The target is the head-tail connector protein from Eubacteriales.

Target sequence: MTLEELKSWIHVDFNDDDGKLEIIRCASIEYIEDALGRYNEKRAKQKLLVATLAEDMYEKNRYTVDDKDEKVRYIIKSIINQEQLIGDDFVK

Starting binder sequence: QSLLEAALERLDSGNPMSKEDQINLINLAIRMSIRIIRRARRKLREYRRRHGRSPRVDRKAREIIRDALENILTLLSIREAILNQ

The two are predicted to dock like this:
């Protein structure tokens, strides 16, 4: 799925978020590759899954800057917790 | 780890951070989140090689990776907002 296809899917007709959308597009494809082993662009279900995941990520991040310090604080705590999960009980 | 704990202390202090310090902290958090993705993918591959596929372990790895990706996207949005001030 191309950047222009994603923009059409989510009804974005401006270019201001192209950098963010390209990252979201790539991340969504990588997520599907991790889950399925391969992303097949010709399979409509897979293309729909990528588009839906990318739309969800984009909408979660629209207008997200009201309290930057609190969001960064939360993310840093999340990183610490995720590293513990990988180290301690990932395989249990 | 110690860098992340120092960052929390600075944020908890309520003292203003310079634009440069804010960007450096954001970039650190992004790097650590990318490392989380790489570690989770590596651990999943090692687990599958040794034990085969497990729906429980697959789900746990996917959740960690998805959360780290969402954190990166939020951090990129915040960095963009800071640079545009």
């Amino acid at each position: 799925m191309t950047l222009e296809e994603l923009k059409s899917w989510i009804h974005v007709d401006f270019n201001d978020d192209d950098g963010k959308l390209e990252i979201i597009r790539c991340a969504s494809i990588e997520y599907i590759e991790d889950a399925l082993g391969r992303y097949n662009e010709k399979r409509a279900k897979q293309k729909l899954l990528v588009a839906t995941l990318a739309e969800d990520m984009y909408e979660k991040n629209r207008y997200t800057v009201d309290d930057k310090d609190e969001k960064v604080r939360y993310i840093i705590k999340s990183i610490i917790n995720q590293e513990q999960l990988i180290g301690d009980d990932f395989v249990k | 780890q110690s860098l992340l704990e120092a960052a929390l202390e600075r944020l908890d202090s309520g003292n203003p951070m310079s634009k440069e310090d804010q960007i450096n902290l954001i970039n650190l958090a992004i790097r650590m989140s990318i490392r989380i993705i790489r570690r989770a993918r590596r651990k999943l591959r090692e687990y599958r090689r040794r034990h085969g596929r497990s729906p429980r372990v697959d789900r746990k790895a996917r959740e960690i990776i998805r959360d780290a990706l969402e954190n990166i996207l939020t951090l990129l949005s915040i960095r963009e907002a800071i640079l545009n001030q």

Every structure here was predicted, and every binding outcome was computed from the modelled interface rather than measured.

The first design made two mutations in the binder's third helix, Asp67Val + Ile78Leu. Asp67 had only grazed target Gln82, while Ile78 had rested against target Lys68, Lys71 and Val72. Predicted affinity stayed about the same. Val67 settled against Gln82, and Leu78 kept both lysines but lost Val72, so a small gain may have offset a small loss. The starting sequence remained the working design.

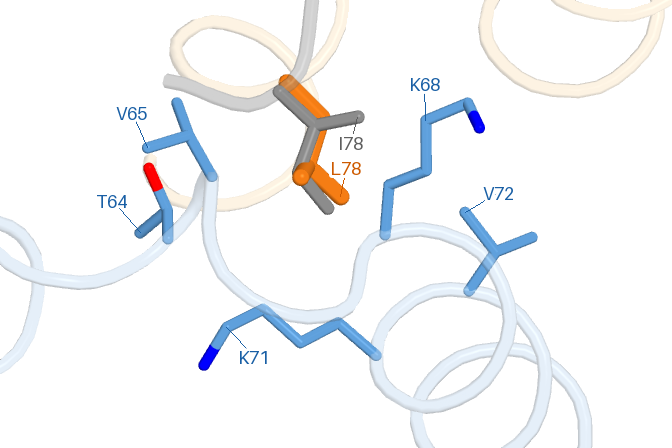
Ile78Leu near target Lys68, Lys71 and Val72, with the old side chain in gray, the new one in orange and target residues in blue. The close-ups each come from a single predicted structure, whose polar contacts are dashed; the description keeps to bonds found in a majority of the models.

Leu76Phe changed a third-helix residue that had no consistent partner on the target. Computed binding was essentially unchanged, and the mutation was not kept. The new ring reached target Tyr31, a reminder that an added contact need not improve an interface.

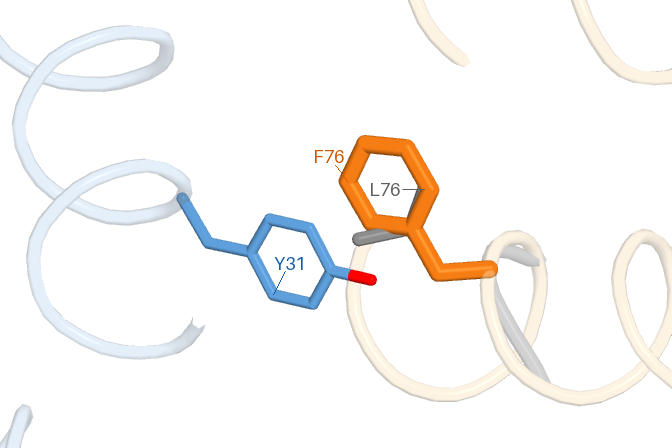
Leu76Phe beside target Tyr31, with the old binder laid onto the new pose.

Near the end of the same helix, Ile82Leu replaced a residue that leaned on target Lys68. Predicted affinity held level, and Ile82 stayed. The modelled complex was too uncertain to read contacts from, though a swap between such similar side chains could plausibly matter little.

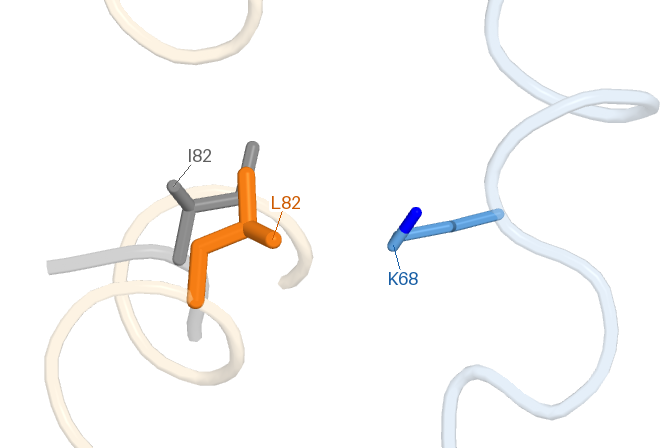
Ile82Leu beside target Lys68.

Ile78Ala shortened the binder side chain that lay against target Lys68, Lys71 and Val72. Computed binding went down, so the isoleucine was retained. This binder could not be placed reliably on the target. Since leucine had been tolerated here, the likely explanation is that a lone methyl group covered too little of this surface.

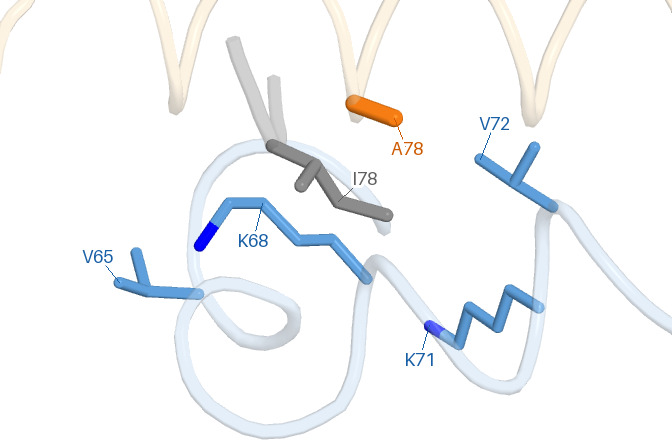
Ile78Ala with target Val65, Lys68, Lys71 and Val72.

The next design was Ala40Thr + Glu70Gly. Ala40, in the second helix, had touched target Ile86, and Glu70, in the third, had sat near the like charge of target Asp56. The pair was expected neither to help nor to hurt, and was set aside. No dependable structure emerged to show whether relief from charge repulsion had been offset by glycine's poor fit in a helix.

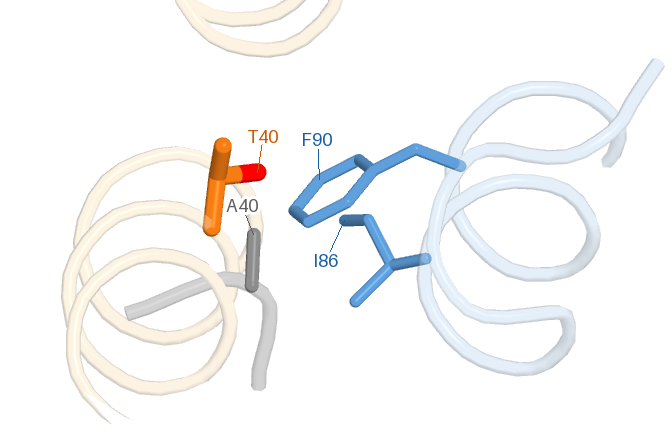
Ala40Thr near target Ile86 and Phe90.

Leu69Phe altered a third-helix position with no stable hold on the target. Predicted affinity increased, and this became the working design. Phe69 lay against target Ile23, Ala27 and Glu30, while binder Arg56 lost its hydrogen bond to the backbone of target Val91. The larger, flat side chain probably reached a partly nonpolar surface that leucine had left uncovered. Because the mutation came alone, the gain could be assigned to it.

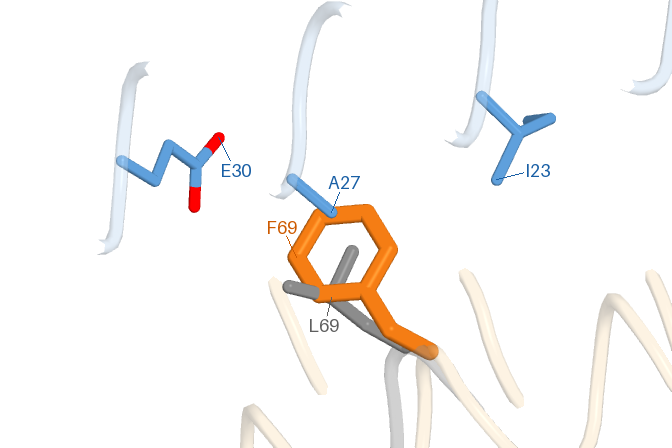
Leu69Phe with target Ile23, Ala27 and Glu30.

Gln1Ser + Ala29Leu followed. The binder's first residue had brushed target Ile80 and Gln84, and Ala29, in the second helix, had only just reached target Ile79. Computed binding went up, and both mutations were carried forward. Ser1 had no regular partner, whereas Leu29 nestled against target Ile76 and Ile79. Elsewhere, binder Arg41 met target Glu30, and binder Leu25 and Ile78 gave up some contact. Burial of the two target isoleucines seems the likelier cause, although Ala29Leu was never tested alone.

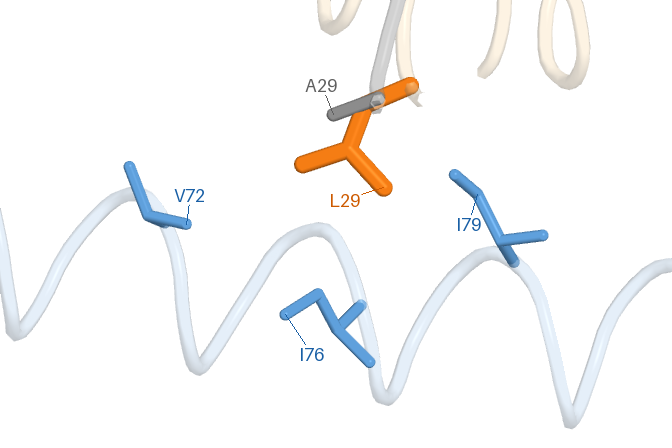
Ala29Leu with target Val72, Ile76 and Ile79.

Ile34Lys + Ile36Val + Leu73Val + Ala81Asp spanned the second and third helices. Ile34 and Ala81 had made no lasting contact. Ile36 had touched target Ile79, Gln82 and Glu83, and Leu73 had met target Ile24, Met57 and Asn61, with a backbone hydrogen bond to the last. Predicted affinity increased greatly, and all four mutations entered the working design.

Asp81 formed a salt bridge with target Lys20 and lay against target Thr64. Val36 kept Gln82 and Glu83, Val73 kept Met57, and Lys34 stayed out of the interface. Binder Arg66 now paired with target Asp56, though close to the positive target Lys60. Binder Phe69 gained target Tyr31, sitting among that residue, Ala27, Leu53 and Met57. The new charge pairs may have contributed, and the smaller valines may have let the helices seat better, but the credit could not be divided.

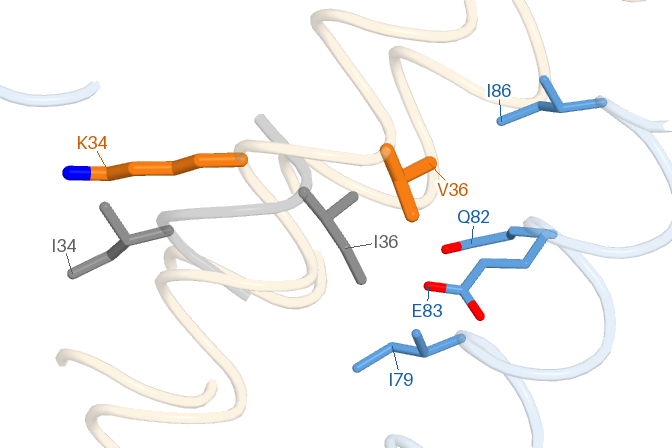
Ile36Val + Ile34Lys with target Ile79, Gln82, Glu83 and Ile86.

Phe69Ile + Asp81Ser changed both the ring lying among target Ala27, Tyr31, Leu53 and Met57 and the acid paired with target Lys20. Computed binding fell sharply, and the design was dropped. Ile69 reached only Ala27 and Met57, and Ser81 found no partner. Losing nonpolar coverage and a salt bridge together probably explained the fall, in unknown shares.

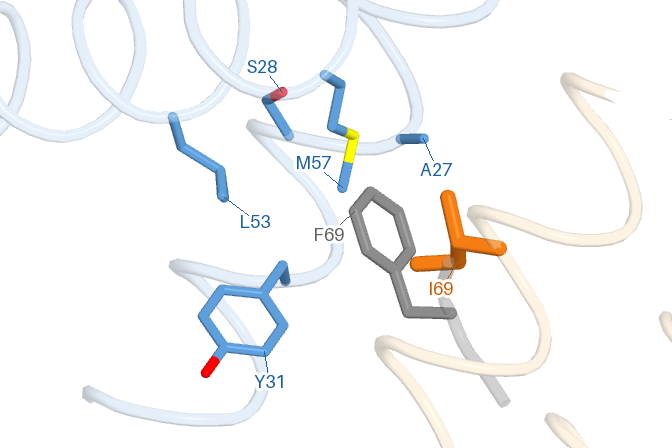
Phe69Ile with target Ala27, Tyr31, Leu53 and Met57.

Arg66Phe + Glu70Tyr + Glu80Gln + Ile82Leu ran along the third helix. Arg66 had formed a salt bridge with target Asp56 and Glu70 with target Lys60, each also near a like charge. Glu70 had touched target Met57 as well, Glu80 target Ile23, and Ile82 target Lys68. The set was expected to hurt badly and was not adopted.

Phe66 occupied target Ala27, Tyr31, Leu53 and Met57, the patch used by binder Phe69, which lost Tyr31. Tyr70 lay on Met57 and Lys60, while Gln80 and Leu82 made only glancing contact. The design seemingly traded its salt bridges for a ring that competed for surface already covered.

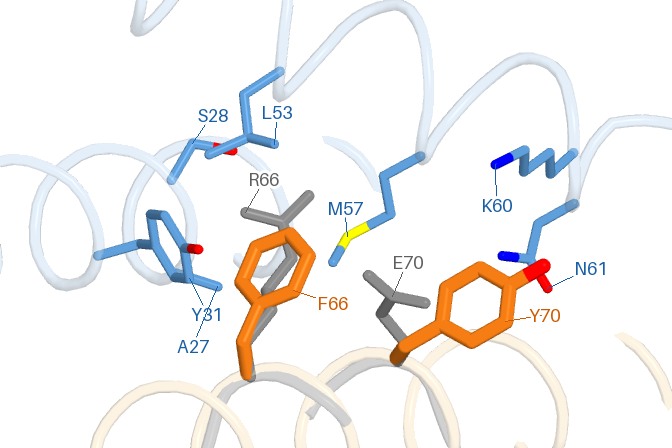
Arg66Phe + Glu70Tyr with target Tyr31, Leu53, Met57 and Lys60, the old binder laid onto the new pose.

In Ala40His + Arg56Leu, the alanine had touched target Ile86 and the arginine had hydrogen-bonded to the backbone of target Lys92. Predicted affinity hardly moved, so the working design stood. His40 contacted target Leu85 and Ile86 and bonded to the backbone of target Gln82, while Leu56 disengaged. Gains around position 40 may have balanced the losses, which included a salt bridge between binder Arg41 and target Asp34.

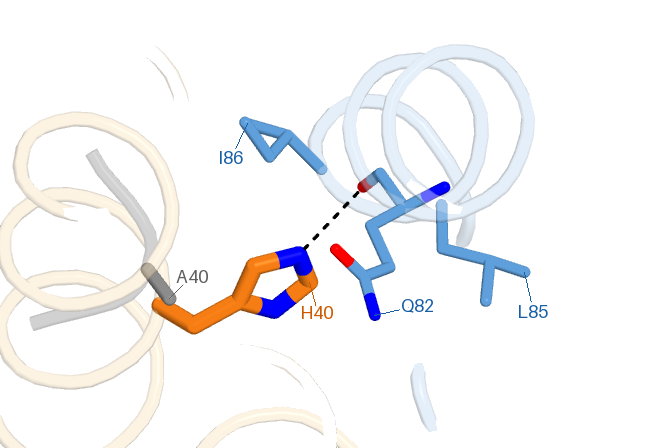
Ala40His with target Gln82, Leu85 and Ile86.

Ile65Phe + Arg66Tyr + Val73His + Ser77Thr enlarged four third-helix residues. On the target, Ile65 had touched Tyr31, Arg66 had paired with Asp56, Val73 had met Met57, and Ser77 had hydrogen-bonded to Lys20 while touching Asn61. Computed binding went far down, and none was kept. Phe65 and Tyr66 made no consistent contact, His73 lay against Met57 and target Leu53, and Thr77 kept only Asn61. Binder Phe69 also lost target Ala27 and Tyr31, suggesting that the added bulk disturbed the seating of the helix.

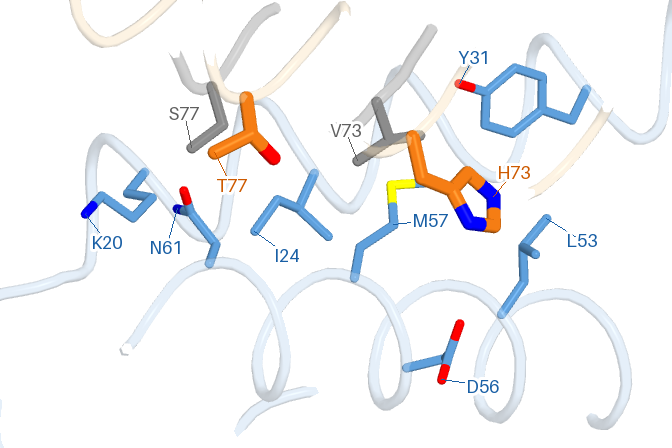
Val73His + Ser77Thr with target Lys20, Leu53, Met57 and Asn61.

Next came Leu8Gln + Leu76Ile. Leu8, in the first helix, had rested on target Arg73, Ile76 and Lys77, and binder Leu76 on target Ile23. Predicted affinity decreased steeply, and both leucines stayed. The new isoleucine still met Ile23, but Gln8 merely skimmed target Ile76 and Lys77. A polar amide probably suited that greasy spot poorly. However, binder Phe69 also lost most of its patch, so the damage may not have been local.

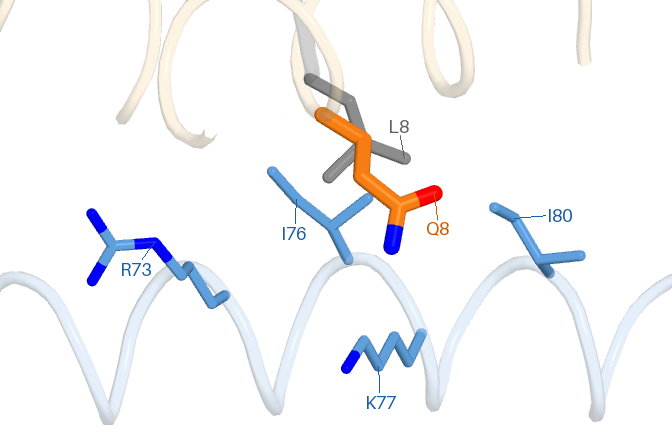
Leu8Gln with target Arg73, Ile76, Lys77 and Ile80.

Ile82Phe put a ring where the binder's isoleucine had touched target Lys68. Computed binding was much as before, and the mutation was left behind. Phe82 met the same lysine, which also gained a hydrogen bond with binder Gln22. The extra bulk apparently found little new to bury.

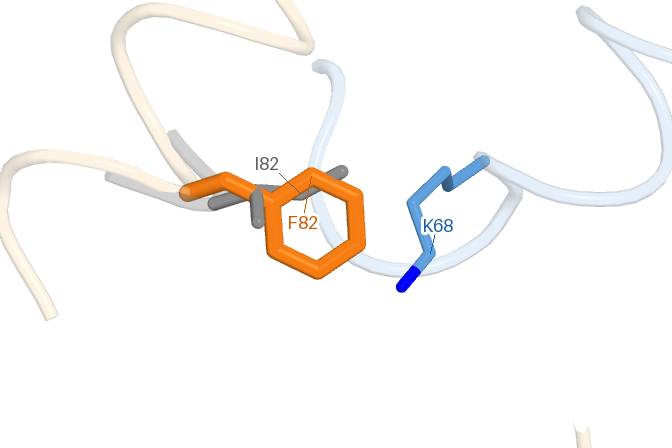
Ile82Phe beside target Lys68.

Ala7Met + Lys43Glu changed a first-helix alanine in faint contact with target Ile76 and a second-helix lysine lying across target Ile86 and Phe90. Predicted affinity was about equal, leaving the working design as it was. Met7 still only grazed its neighbour, and Glu43 kept both partners. The tolerated charge reversal suggested that position 43 worked mainly through the hydrocarbon part of its side chain.

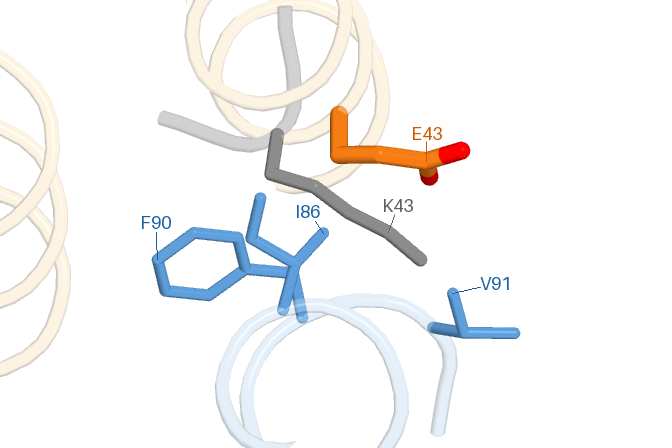
Lys43Glu with target Ile86, Phe90 and Val91.

Phe69Gln + Glu70Arg altered adjacent binder residues. Phe69 had covered target Ala27, Tyr31, Leu53 and Met57, and Glu70 had paired with target Lys60 close to target Asp56. This combination was expected to hurt severely and was discarded. Gln69 only brushed target Glu30, Tyr31 and Asp34. Arg70 paired with Asp56 but sat near Lys60, exchanging one repulsion for another. That made the missing ring the likelier cause, though not an isolated one.

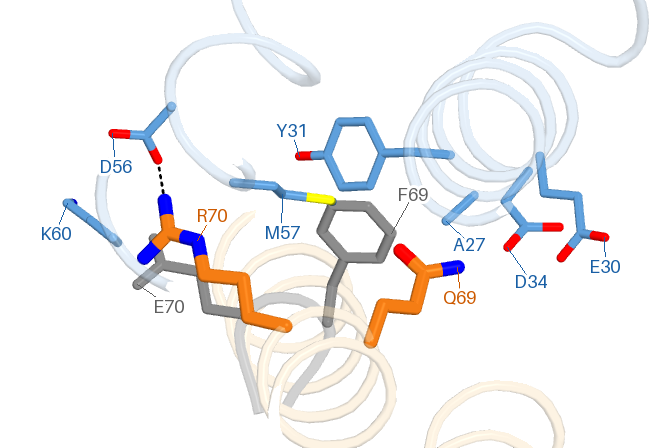
Phe69Gln + Glu70Arg with target Ala27, Tyr31, Asp56, Met57 and Lys60.

Leu11Trp + Asp12Gln + Leu76Phe + Ile78Phe involved the first and third helices. On the target, Leu11 had touched Asp69, Val72 and Arg73, and Asp12 had formed a salt bridge with Arg73. Leu76 had met target Ile23, and Ile78 target Lys68 and Lys71. Computed binding went down by a wide margin, and the set was rejected.

Trp11 hydrogen-bonded to Asp69 but lost Arg73, which Gln12 touched without a charge pair. Both phenylalanines kept the old partners, and Phe78 added Val72. The contacts did not clearly explain so large a fall, though the lost salt bridge and crowding by three large rings were plausible contributors.

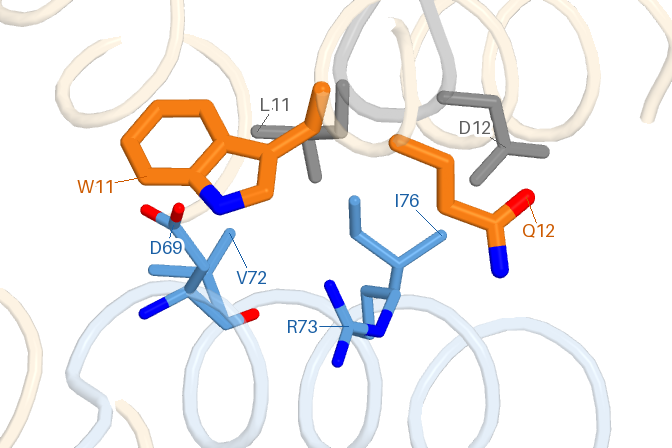
Leu11Trp + Asp12Gln with target Asp69, Val72, Arg73 and Ile76.

Another design combined Leu8Ile + Arg39Tyr + Arg41Asn + Ile78Val. Leu8 had contacted target Arg73, Ile76 and Lys77, Arg39 target Ile86, and Ile78 target Lys68 and Lys71, while Arg41 had paired with target Asp34. Predicted affinity showed no real change, and nothing was carried forward. Ile8 kept Ile76, Tyr39 kept Ile86, Val78 kept Lys68, and Asn41 let go of the target. Similar nonpolar side chains thus seemed adequate at positions 8 and 78, and the Arg41 salt bridge looked dispensable.

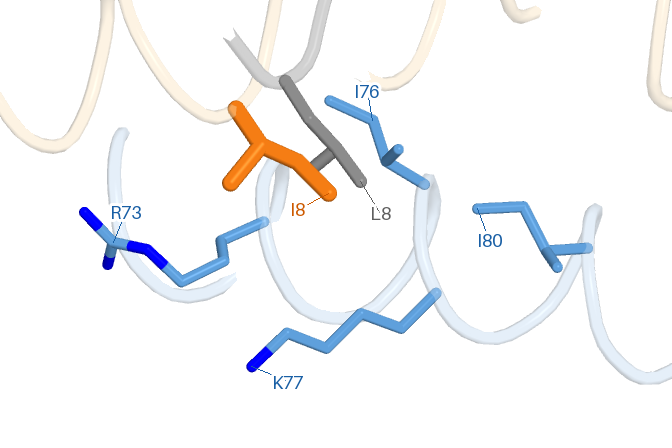
Leu8Ile with target Arg73, Ile76, Lys77 and Ile80.

Ser33Gly + Phe69Met replaced a second-helix serine that had scarcely reached target Ile79, along with the ring on target Ala27, Tyr31, Leu53 and Met57. Predicted affinity decreased greatly, and the pair was not kept. Gly33 remained marginal, and Met69 held only Ala27. A flexible nonpolar chain apparently could not stand in for the ring, although glycine may also have weakened its helix.

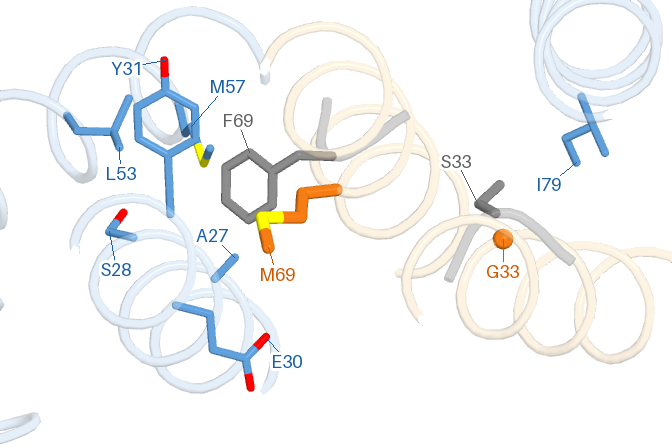
Phe69Met + Ser33Gly with target Ala27, Tyr31, Leu53, Met57 and Ile79.

The best design overall was therefore the eighth, with far higher predicted affinity than the start and a confidently modelled interface. It carried Gln1Ser + Ala29Leu + Ile34Lys + Ile36Val + Leu69Phe + Leu73Val + Ala81Asp.

Final binder sequence: SSLLEAALERLDSGNPMSKEDQINLINLLIRMSKRVIRRARRKLREYRRRHGRSPRVDRKAREIIRDAFENIVTLLSIREDILNQ

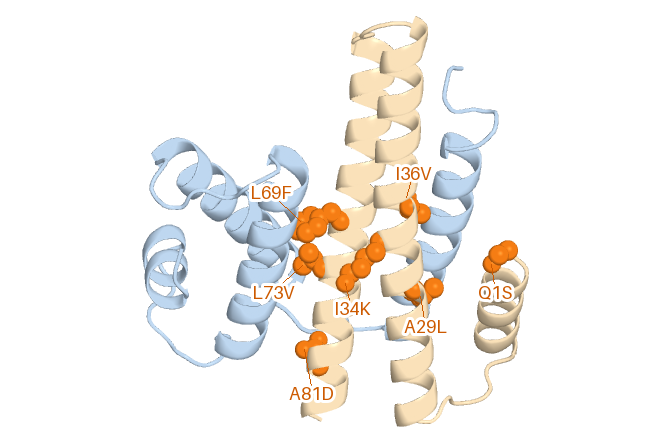
The whole final complex, with the target in pale blue, the binder in pale orange and side chains that differ from the start as orange spheres.

Against this target, the predictions favored phenylalanine at binder position 69, covering target Ala27, Tyr31, Leu53 and Met57. It improved on leucine by itself, and every large decrease in computed binding came with either its replacement or the loss of some of its contacts, although all those designs held several mutations.

They also favored aliphatic side chains along the target helix running from Lys68 to Ile86: leucine or isoleucine at binder position 8, leucine at 11 and 29, and something larger than alanine at 78. Around these nonpolar contacts, the best model matched charges, pairing binder Asp12, Arg66, Glu70 and Asp81 with target Arg73, Asp56, Lys60 and Lys20, respectively. Asp81 and the compact valines at 36 and 73 arrived together in the largest predicted gain, so their support is shared. Binder positions 39, 40, 41, 43 and 82 accepted quite different side chains with no net predicted benefit.

The predictions argued against designs that put isoleucine, methionine or glutamine at 69, made position 8 polar, or gave up those four charge pairs, especially while crowding further rings onto the third helix. A side chain that reached uncovered nonpolar surface was generally a better prospect than extra bulk where the two proteins already met.